# Changes to a minibinder against ribosomal protein bS20

The target is small ribosomal subunit protein bS20.

Target sequence: MANIKSAKKRAVQSEKRRQHNASRRSMMRTYIKKVYAAVASGDKEAAQKAFNDMQPIVDRQATKGLIHKNKAARHKANLQAQIKAM

Starting binder sequence: SREIRRLFRLILRDLREMLRNFDDPRATRELGREIMRYGMRTARAIGAAPRPIPAAVAVLMKVLYFINDFDGEPKQRRQLRRLIRTVERYLAQ

All structures here, and all verdicts on whether a change helps binding, are computed rather than measured.

## A58->Y and N68->K

In the binder's third helix, A58 grazes target A40, while N68 hydrogen-bonds to target Y36, makes a backbone hydrogen bond with R74, and rests against R74, H75 and N78. What happens with tyrosine at 58 and lysine at 68?

Prediction: The candidate ranks far worse than the start, with no reliable binding pose. Lysine may disrupt the asparagine's hydrogen bonds and repel target R74, though the bulky tyrosine could also be responsible.

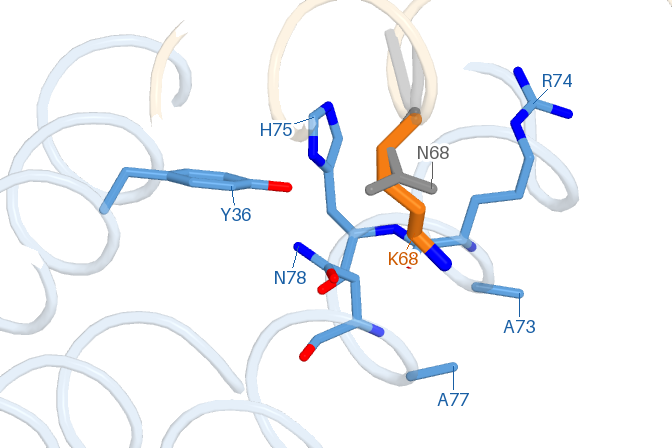
Binder N68->K overlaid on the starting pose, with the old side chain gray, the new one orange, and target residues including Y36, R74, H75 and N78 blue. The close-ups each come from a single predicted structure, whose polar contacts are dashed; the description keeps to bonds found in a majority of the models.

## D69->N

Binder D69, in the third helix, forms a salt bridge and a backbone hydrogen bond with target K71, hydrogen-bonds to H75, and touches both. How does its neutral counterpart, asparagine, compare?

Prediction: It ranks better, and this becomes the best design so far. N69 keeps only the contact with target H75, and the binder shifts. Binder M40, A43 and I46 now meet target V39, A40 and S41, respectively, while binder M36 leaves target N78 and binder M61 leaves target V39 and A40. Releasing the salt bridge may let the second helix settle against the target.

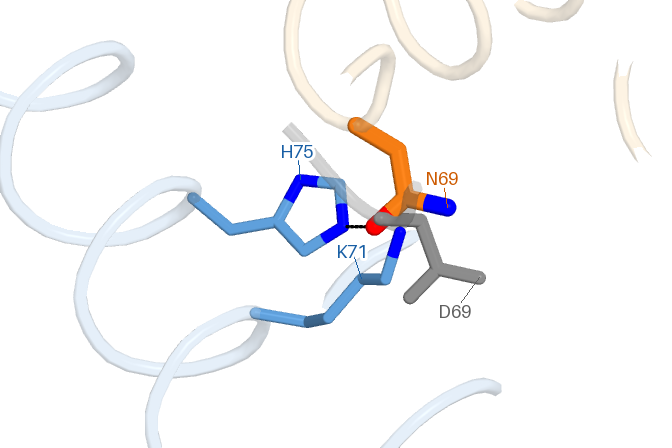
Binder D69->N beside target K71 and H75.

## M40->F and L60->I

Binder M40, in the second helix, lies against target V39 and Q82, and binder L60, in the third, against target A40. How does the design fare with phenylalanine at 40 and isoleucine at 60?

Prediction: Far worse than the best design so far, and no dependable complex emerges. Both changes keep hydrophobic character, so shape is the likelier problem: a rigid ring replaces a flexible chain, and isoleucine branches closer to the backbone than leucine. Their effects cannot be separated.

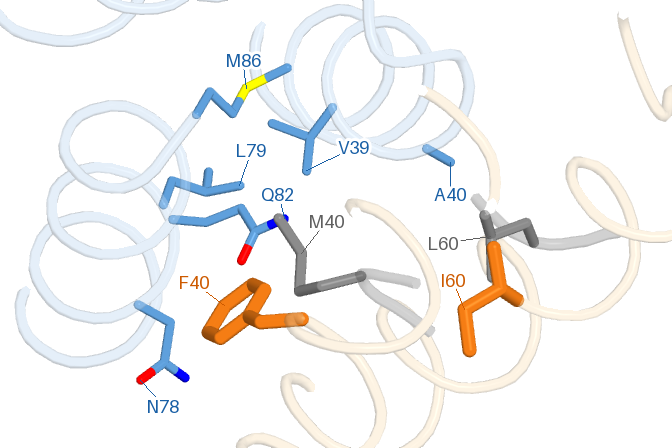
Binder M40->F and L60->I among target residues including V39, A40 and Q82.

## E73->K

Binder E73 sits in a loop and only brushes target K71. What does reversing its charge do?

Prediction: The design ranks far worse and cannot be placed on the target with confidence. There is little direct contact to lose, so a plausible cause is repulsion between the new lysine and target K71.

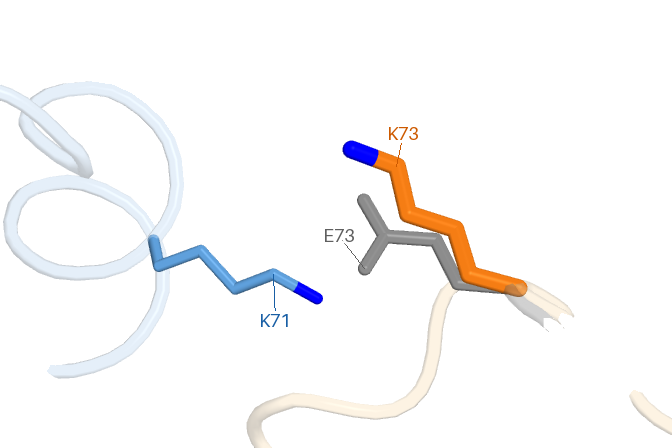
Binder E73->K near target K71, overlaid on the earlier pose.

## M61->A

From the third helix, binder M61 reaches target K33, Y36 and A37. What follows from trimming it to alanine?

Prediction: The ranking is far worse, and the bound arrangement becomes uncertain. A methyl group cannot fill the space that methionine occupies, and this particular design, with N69 in place, may depend on that packing.

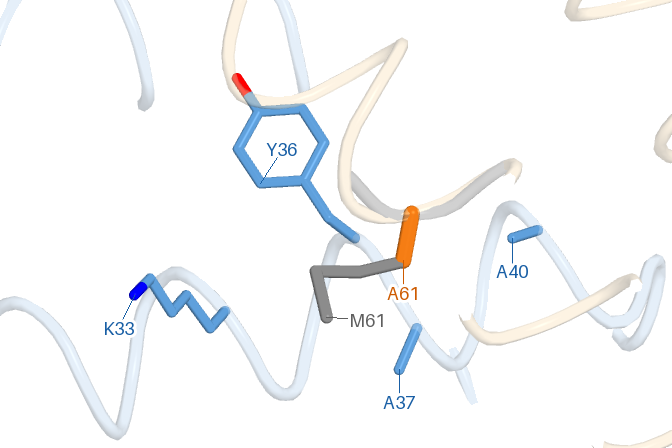
Binder M61->A superimposed on the earlier pose, with target K33, Y36, A37 and A40.

## M40->N and A43->R

On the second helix, binder M40 contacts target V39 and Q82, and binder A43 contacts target A40. Where does a candidate with asparagine at 40 and arginine at 43 rank?

Prediction: About level, so neither change is kept. N40 only skims target Q82, while R43 lies along target V39 and A40. Binder D71 gains contact with target K71, but binder L64 leaves target A40 and binder N68 loses its hydrogen bond to target Q82. The hydrocarbon stem of arginine may replace some of the methionine's packing.

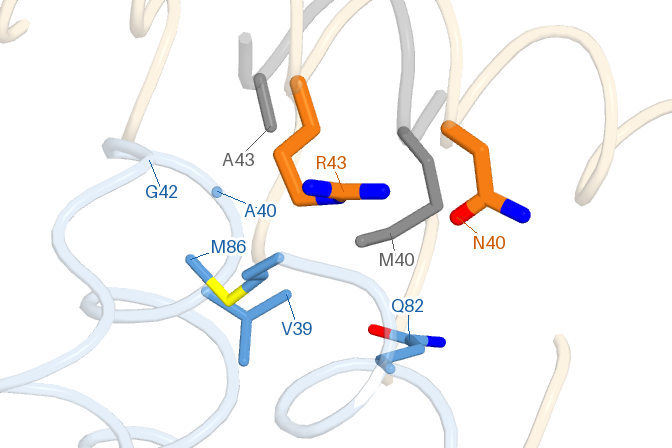
Binder M40->N and A43->R with target V39, A40, G42, Q82 and M86.

## G47->S

Binder G47, in the second helix, is just within reach of target S41 and G42. What is the effect of giving it serine's small polar side chain?

Prediction: This candidate ranks far worse and lacks a trustworthy pose. The glycine's light contacts do not explain so large a drop.

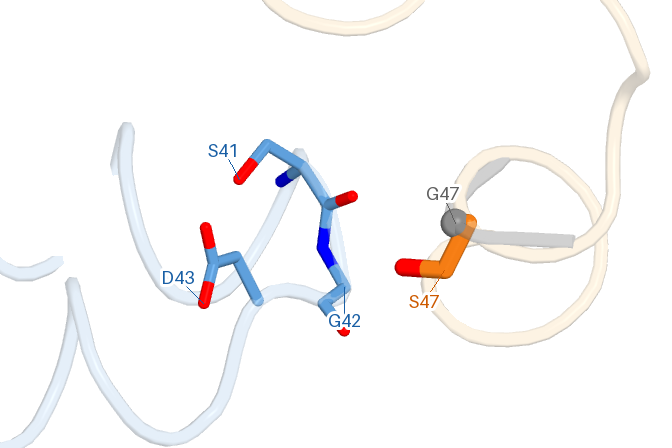
Binder G47->S placed on the earlier pose beside target S41, G42 and D43.

## Q76->V

In the fourth helix, binder Q76 makes only glancing contact with target K71. How does valine do here?

Prediction: Far worse, with no convincing placement on the target. The contact offers little explanation. Valine is less favorable in helices than glutamine, so the cost may lie in the binder's own fold.

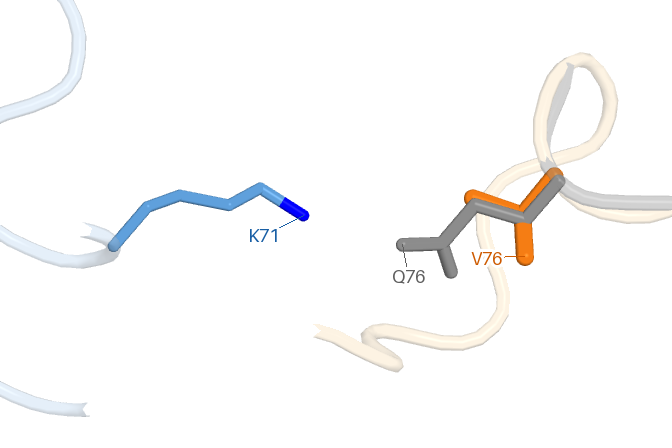
Binder Q76->V and target K71, shown in the earlier pose.

## A43->F

The methyl group of binder A43 rests on target A40. What happens when phenylalanine offers a much larger hydrophobic surface?

Prediction: The design ranks far worse, and no reliable complex is found. Arginine is accommodated here alongside M40->N, so size alone may not be the obstacle. A flexible chain can bend toward solvent, whereas a rigid ring probably crowds the target helix.

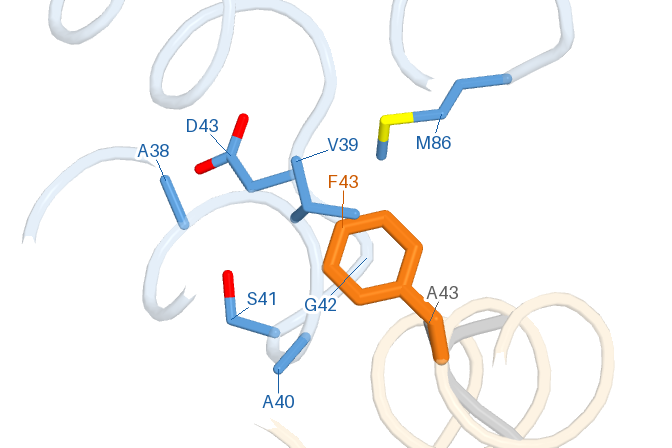
Binder A43->F overlaid on the earlier pose, near target residues including V39, A40, S41 and G42.

## V57->I

Binder V57, in the third helix, nestles against target A37, A40 and S41. How does isoleucine, one carbon larger, compare?

Prediction: It ranks far worse, leaving the pose in doubt. Small target side chains let helices approach closely, so valine may already fill the available room.

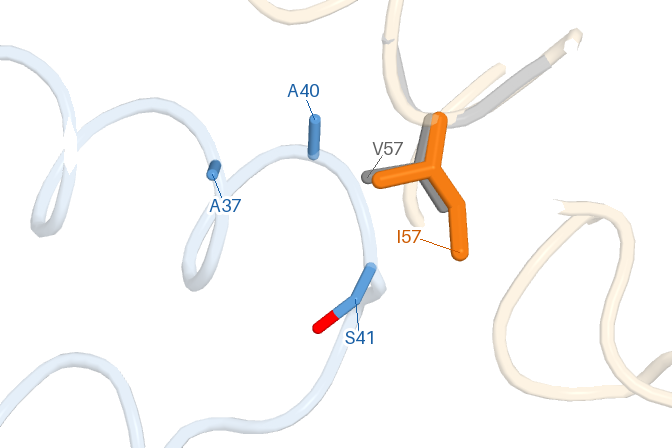
Binder V57->I set on the earlier pose against target A37, A40 and S41.

## M61->A and N69->S

Binder M61 lies across target K33, Y36 and A37, and binder N69, two turns along the helix, touches target H75. What results when alanine at 61 is paired with serine at 69?

Prediction: The pair ranks better, and both changes enter the best design so far. A61 touches target Y36, while S69 only grazes target K71, R74 and H75. Binder D71 gains a salt bridge to target R74, and binder N68 loses a hydrogen bond to target N78.

Since M61->A alone ranks far worse, its effect depends on position 69. Two smaller side chains may together let the helix seat in a way that one does not. Whether serine would help with M61 still present is untested.

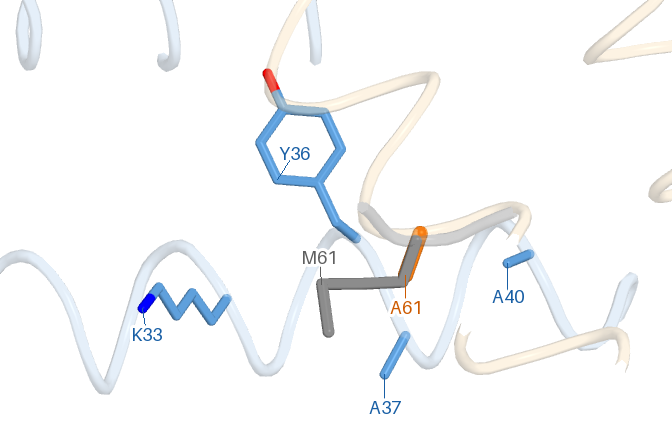
Binder M61->A with target K33, Y36, A37 and A40.

## F70->D and D71->T

In the loop after the third helix, binder F70 makes a backbone hydrogen bond with target R74, and binder D71 forms salt bridges with target K71 and R74. What if aspartate moves to 70 and threonine takes 71?

Prediction: The ranking is essentially unchanged, and the pair is not carried forward. D70 contacts target K71, and T71 brushes target R74. Binder A61 trades target Y36 for A37. Binder N68 loses its hydrogen bond to target Y36 and swaps a backbone bond with N78 for a side-chain one. Keeping an acid near this basic patch may offset the lost salt bridges.

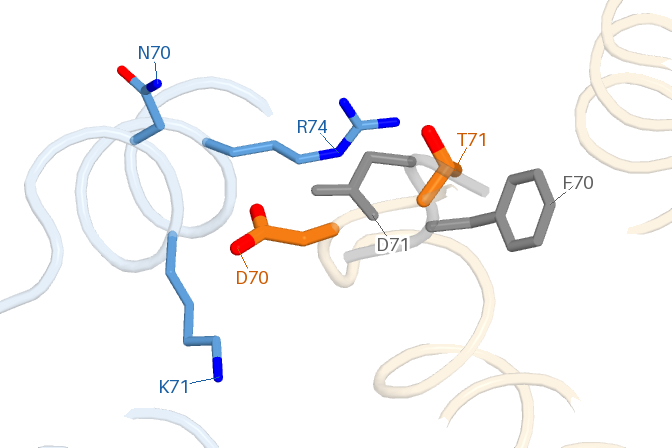
Binder F70->D and D71->T facing target N70, K71 and R74.

## A43->L and G47->T

Binder A43 sits on target A40, and binder G47 now shares a backbone-to-backbone hydrogen bond with target S41. How do leucine at 43 and threonine at 47 fare?

Prediction: Together they rank far worse, yielding no credible pose. Branched side chains on successive turns may hold the second helix too far away for that hydrogen bond, though neither change can be singled out.

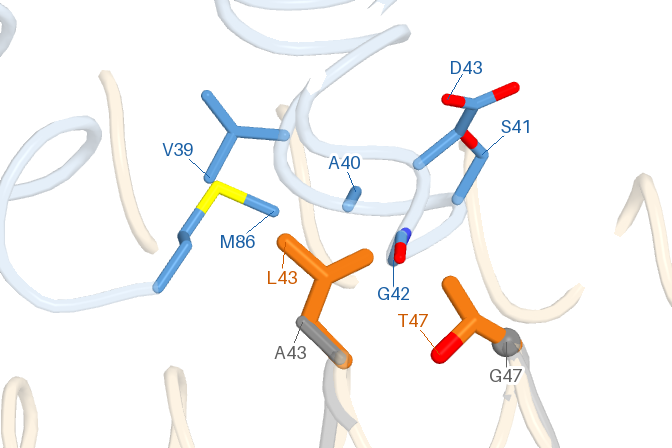
Binder A43->L and G47->T superimposed on the earlier pose, near target residues including A40, S41 and G42.

## E73->Q

Binder E73 still makes only faint contact with target K71. What happens when glutamine removes its charge while keeping its size?

Prediction: The candidate ranks about the same, and E73 stays. Q73 has no lasting contact with the target. Taken with E73->K in the earlier design, this suggests that the negative charge is dispensable but a positive one is unwelcome.

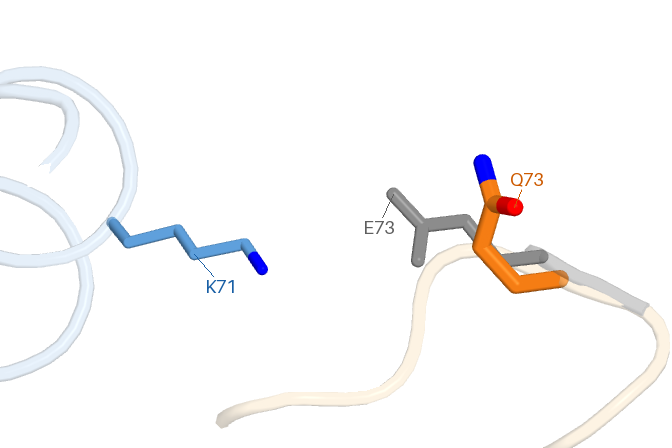
Binder E73->Q with target K71.

## M40->Q

Binder M40 continues to lean on target V39 and Q82. How does glutamine, similar in length but polar, compare?

Prediction: There is little difference in rank, so methionine remains. Q40 just reaches target Q82. Binder A61 gains contact with target A37, binder N68 trades a hydrogen bond to target Q82 for one to N78, and binder D71 loses its salt bridge to target R74. The methionine's packing appears not to be essential.

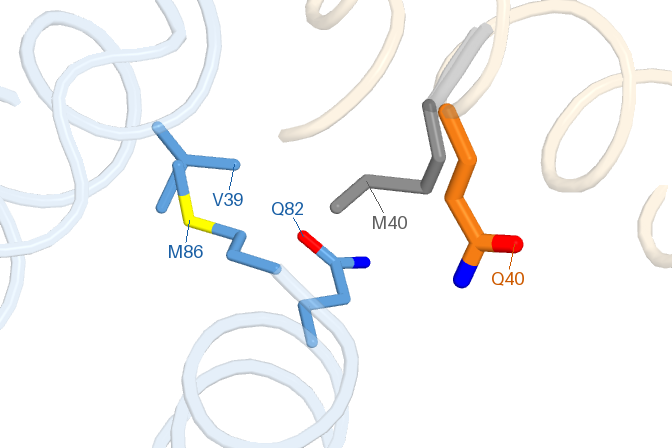
Binder M40->Q beside target V39, Q82 and M86.

## Y65->R and N68->E

Binder Y65 spans target I32, K33, Y36 and H75. One turn along, binder N68 hydrogen-bonds to target Y36 and Q82, touches Y36 and N78, and makes a backbone hydrogen bond with N78. What comes of arginine at 65 and glutamate at 68?

Prediction: A far worse ranking, with no well-defined complex. Both changes put charge into the middle of the interface, where shedding water is probably costly. The aromatic ring and the amide's hydrogen-bond donor also disappear, and either loss could matter.

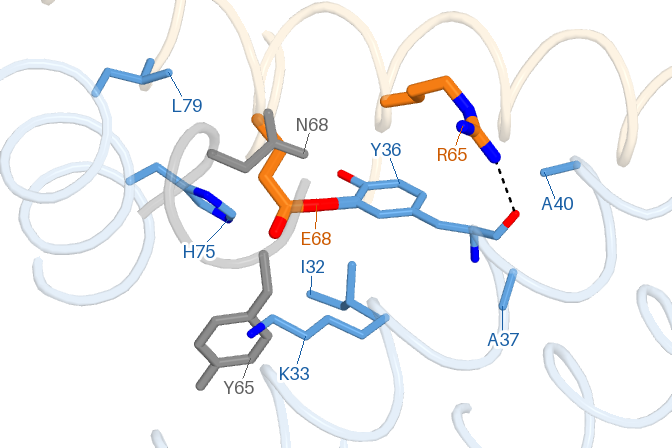
Binder Y65->R and N68->E among target residues including I32, K33, Y36 and H75.

## A61->Y and L64->Y

Binder A61 and L64, on neighboring turns of the third helix, both touch target Y36. Where does a candidate with tyrosine at both positions rank?

Prediction: About even with the best design so far, which is retained. Y61 covers target K33, Y36 and A37, and Y64 covers target Y36, V39 and A40. Binder N68 adds a backbone hydrogen bond with target R74 and a hydrogen bond to N78, while binder D71 loses its salt bridge to target R74. This stretch seems to have room for rings, but the broader contact brings no clear gain in predicted binding.

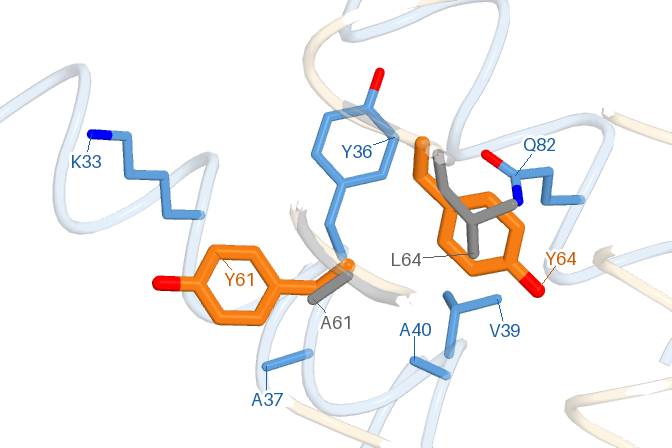
Binder A61->Y and L64->Y with target K33, Y36, A37, V39, A40 and Q82.

## G47->N

The backbone of binder G47 hydrogen-bonds to that of target S41. What does asparagine do at this position?

Prediction: The rank holds roughly steady, and glycine is kept. N47 rests against target G42, a contact that may stand in for the backbone bond. Glycine is thus not strictly required in this design, and size alone cannot account for the serine result in the earlier one.

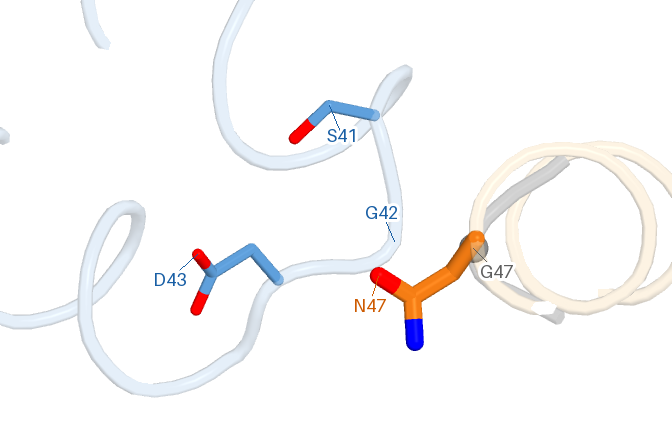
Binder G47->N next to target S41, G42 and D43.

## The design with M61->A and D69->S

The best design overall comes from D69->N followed by the pair M61->A and N69->S. It ranks far better than the start, and its interface is predicted with confidence.

Final binder sequence: SREIRRLFRLILRDLREMLRNFDDPRATRELGREIMRYGMRTARAIGAAPRPIPAAVAVLAKVLYFINSFDGEPKQRRQLRRLIRTVERYLAQ

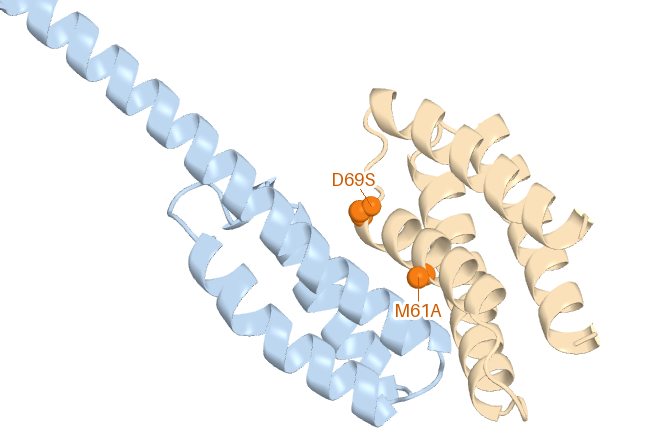
The whole final complex, with the target pale blue, the binder pale orange, and the side chains changed by M61->A and D69->S as orange spheres.

## What this target wants from a binder

The predictions favor a third helix that covers target Y36 and its neighbors with largely nonpolar side chains. Binder V57 fits against target A37, A40 and S41, L60 meets target A40, and A61 and L64 meet target Y36. Aromatic Y65 and the hydrogen-bonding amide of N68 complete this binder face and appear worth keeping, although neither is changed alone. Binder position 69 does best small and neutral, with serine accompanying alanine at 61.

On the binder's second helix, small A43 and G47 suit the close approach to target A40 and S41, with M36, M40 and I46 adding packing. In the following loop, an acid such as binder D71 complements target K71 and R74. Polar amides at binder position 40 and paired tyrosines at 61 and 64 are tolerated in the candidates tried, without improving them.

The predictions disfavor phenylalanine at binder position 43, serine at 47, isoleucine at 57, lysine at 73, valine at 76, and charges at 65 and 68 together. They also disfavor alanine at 61 while 69 is asparagine, so those two positions are best chosen as a pair.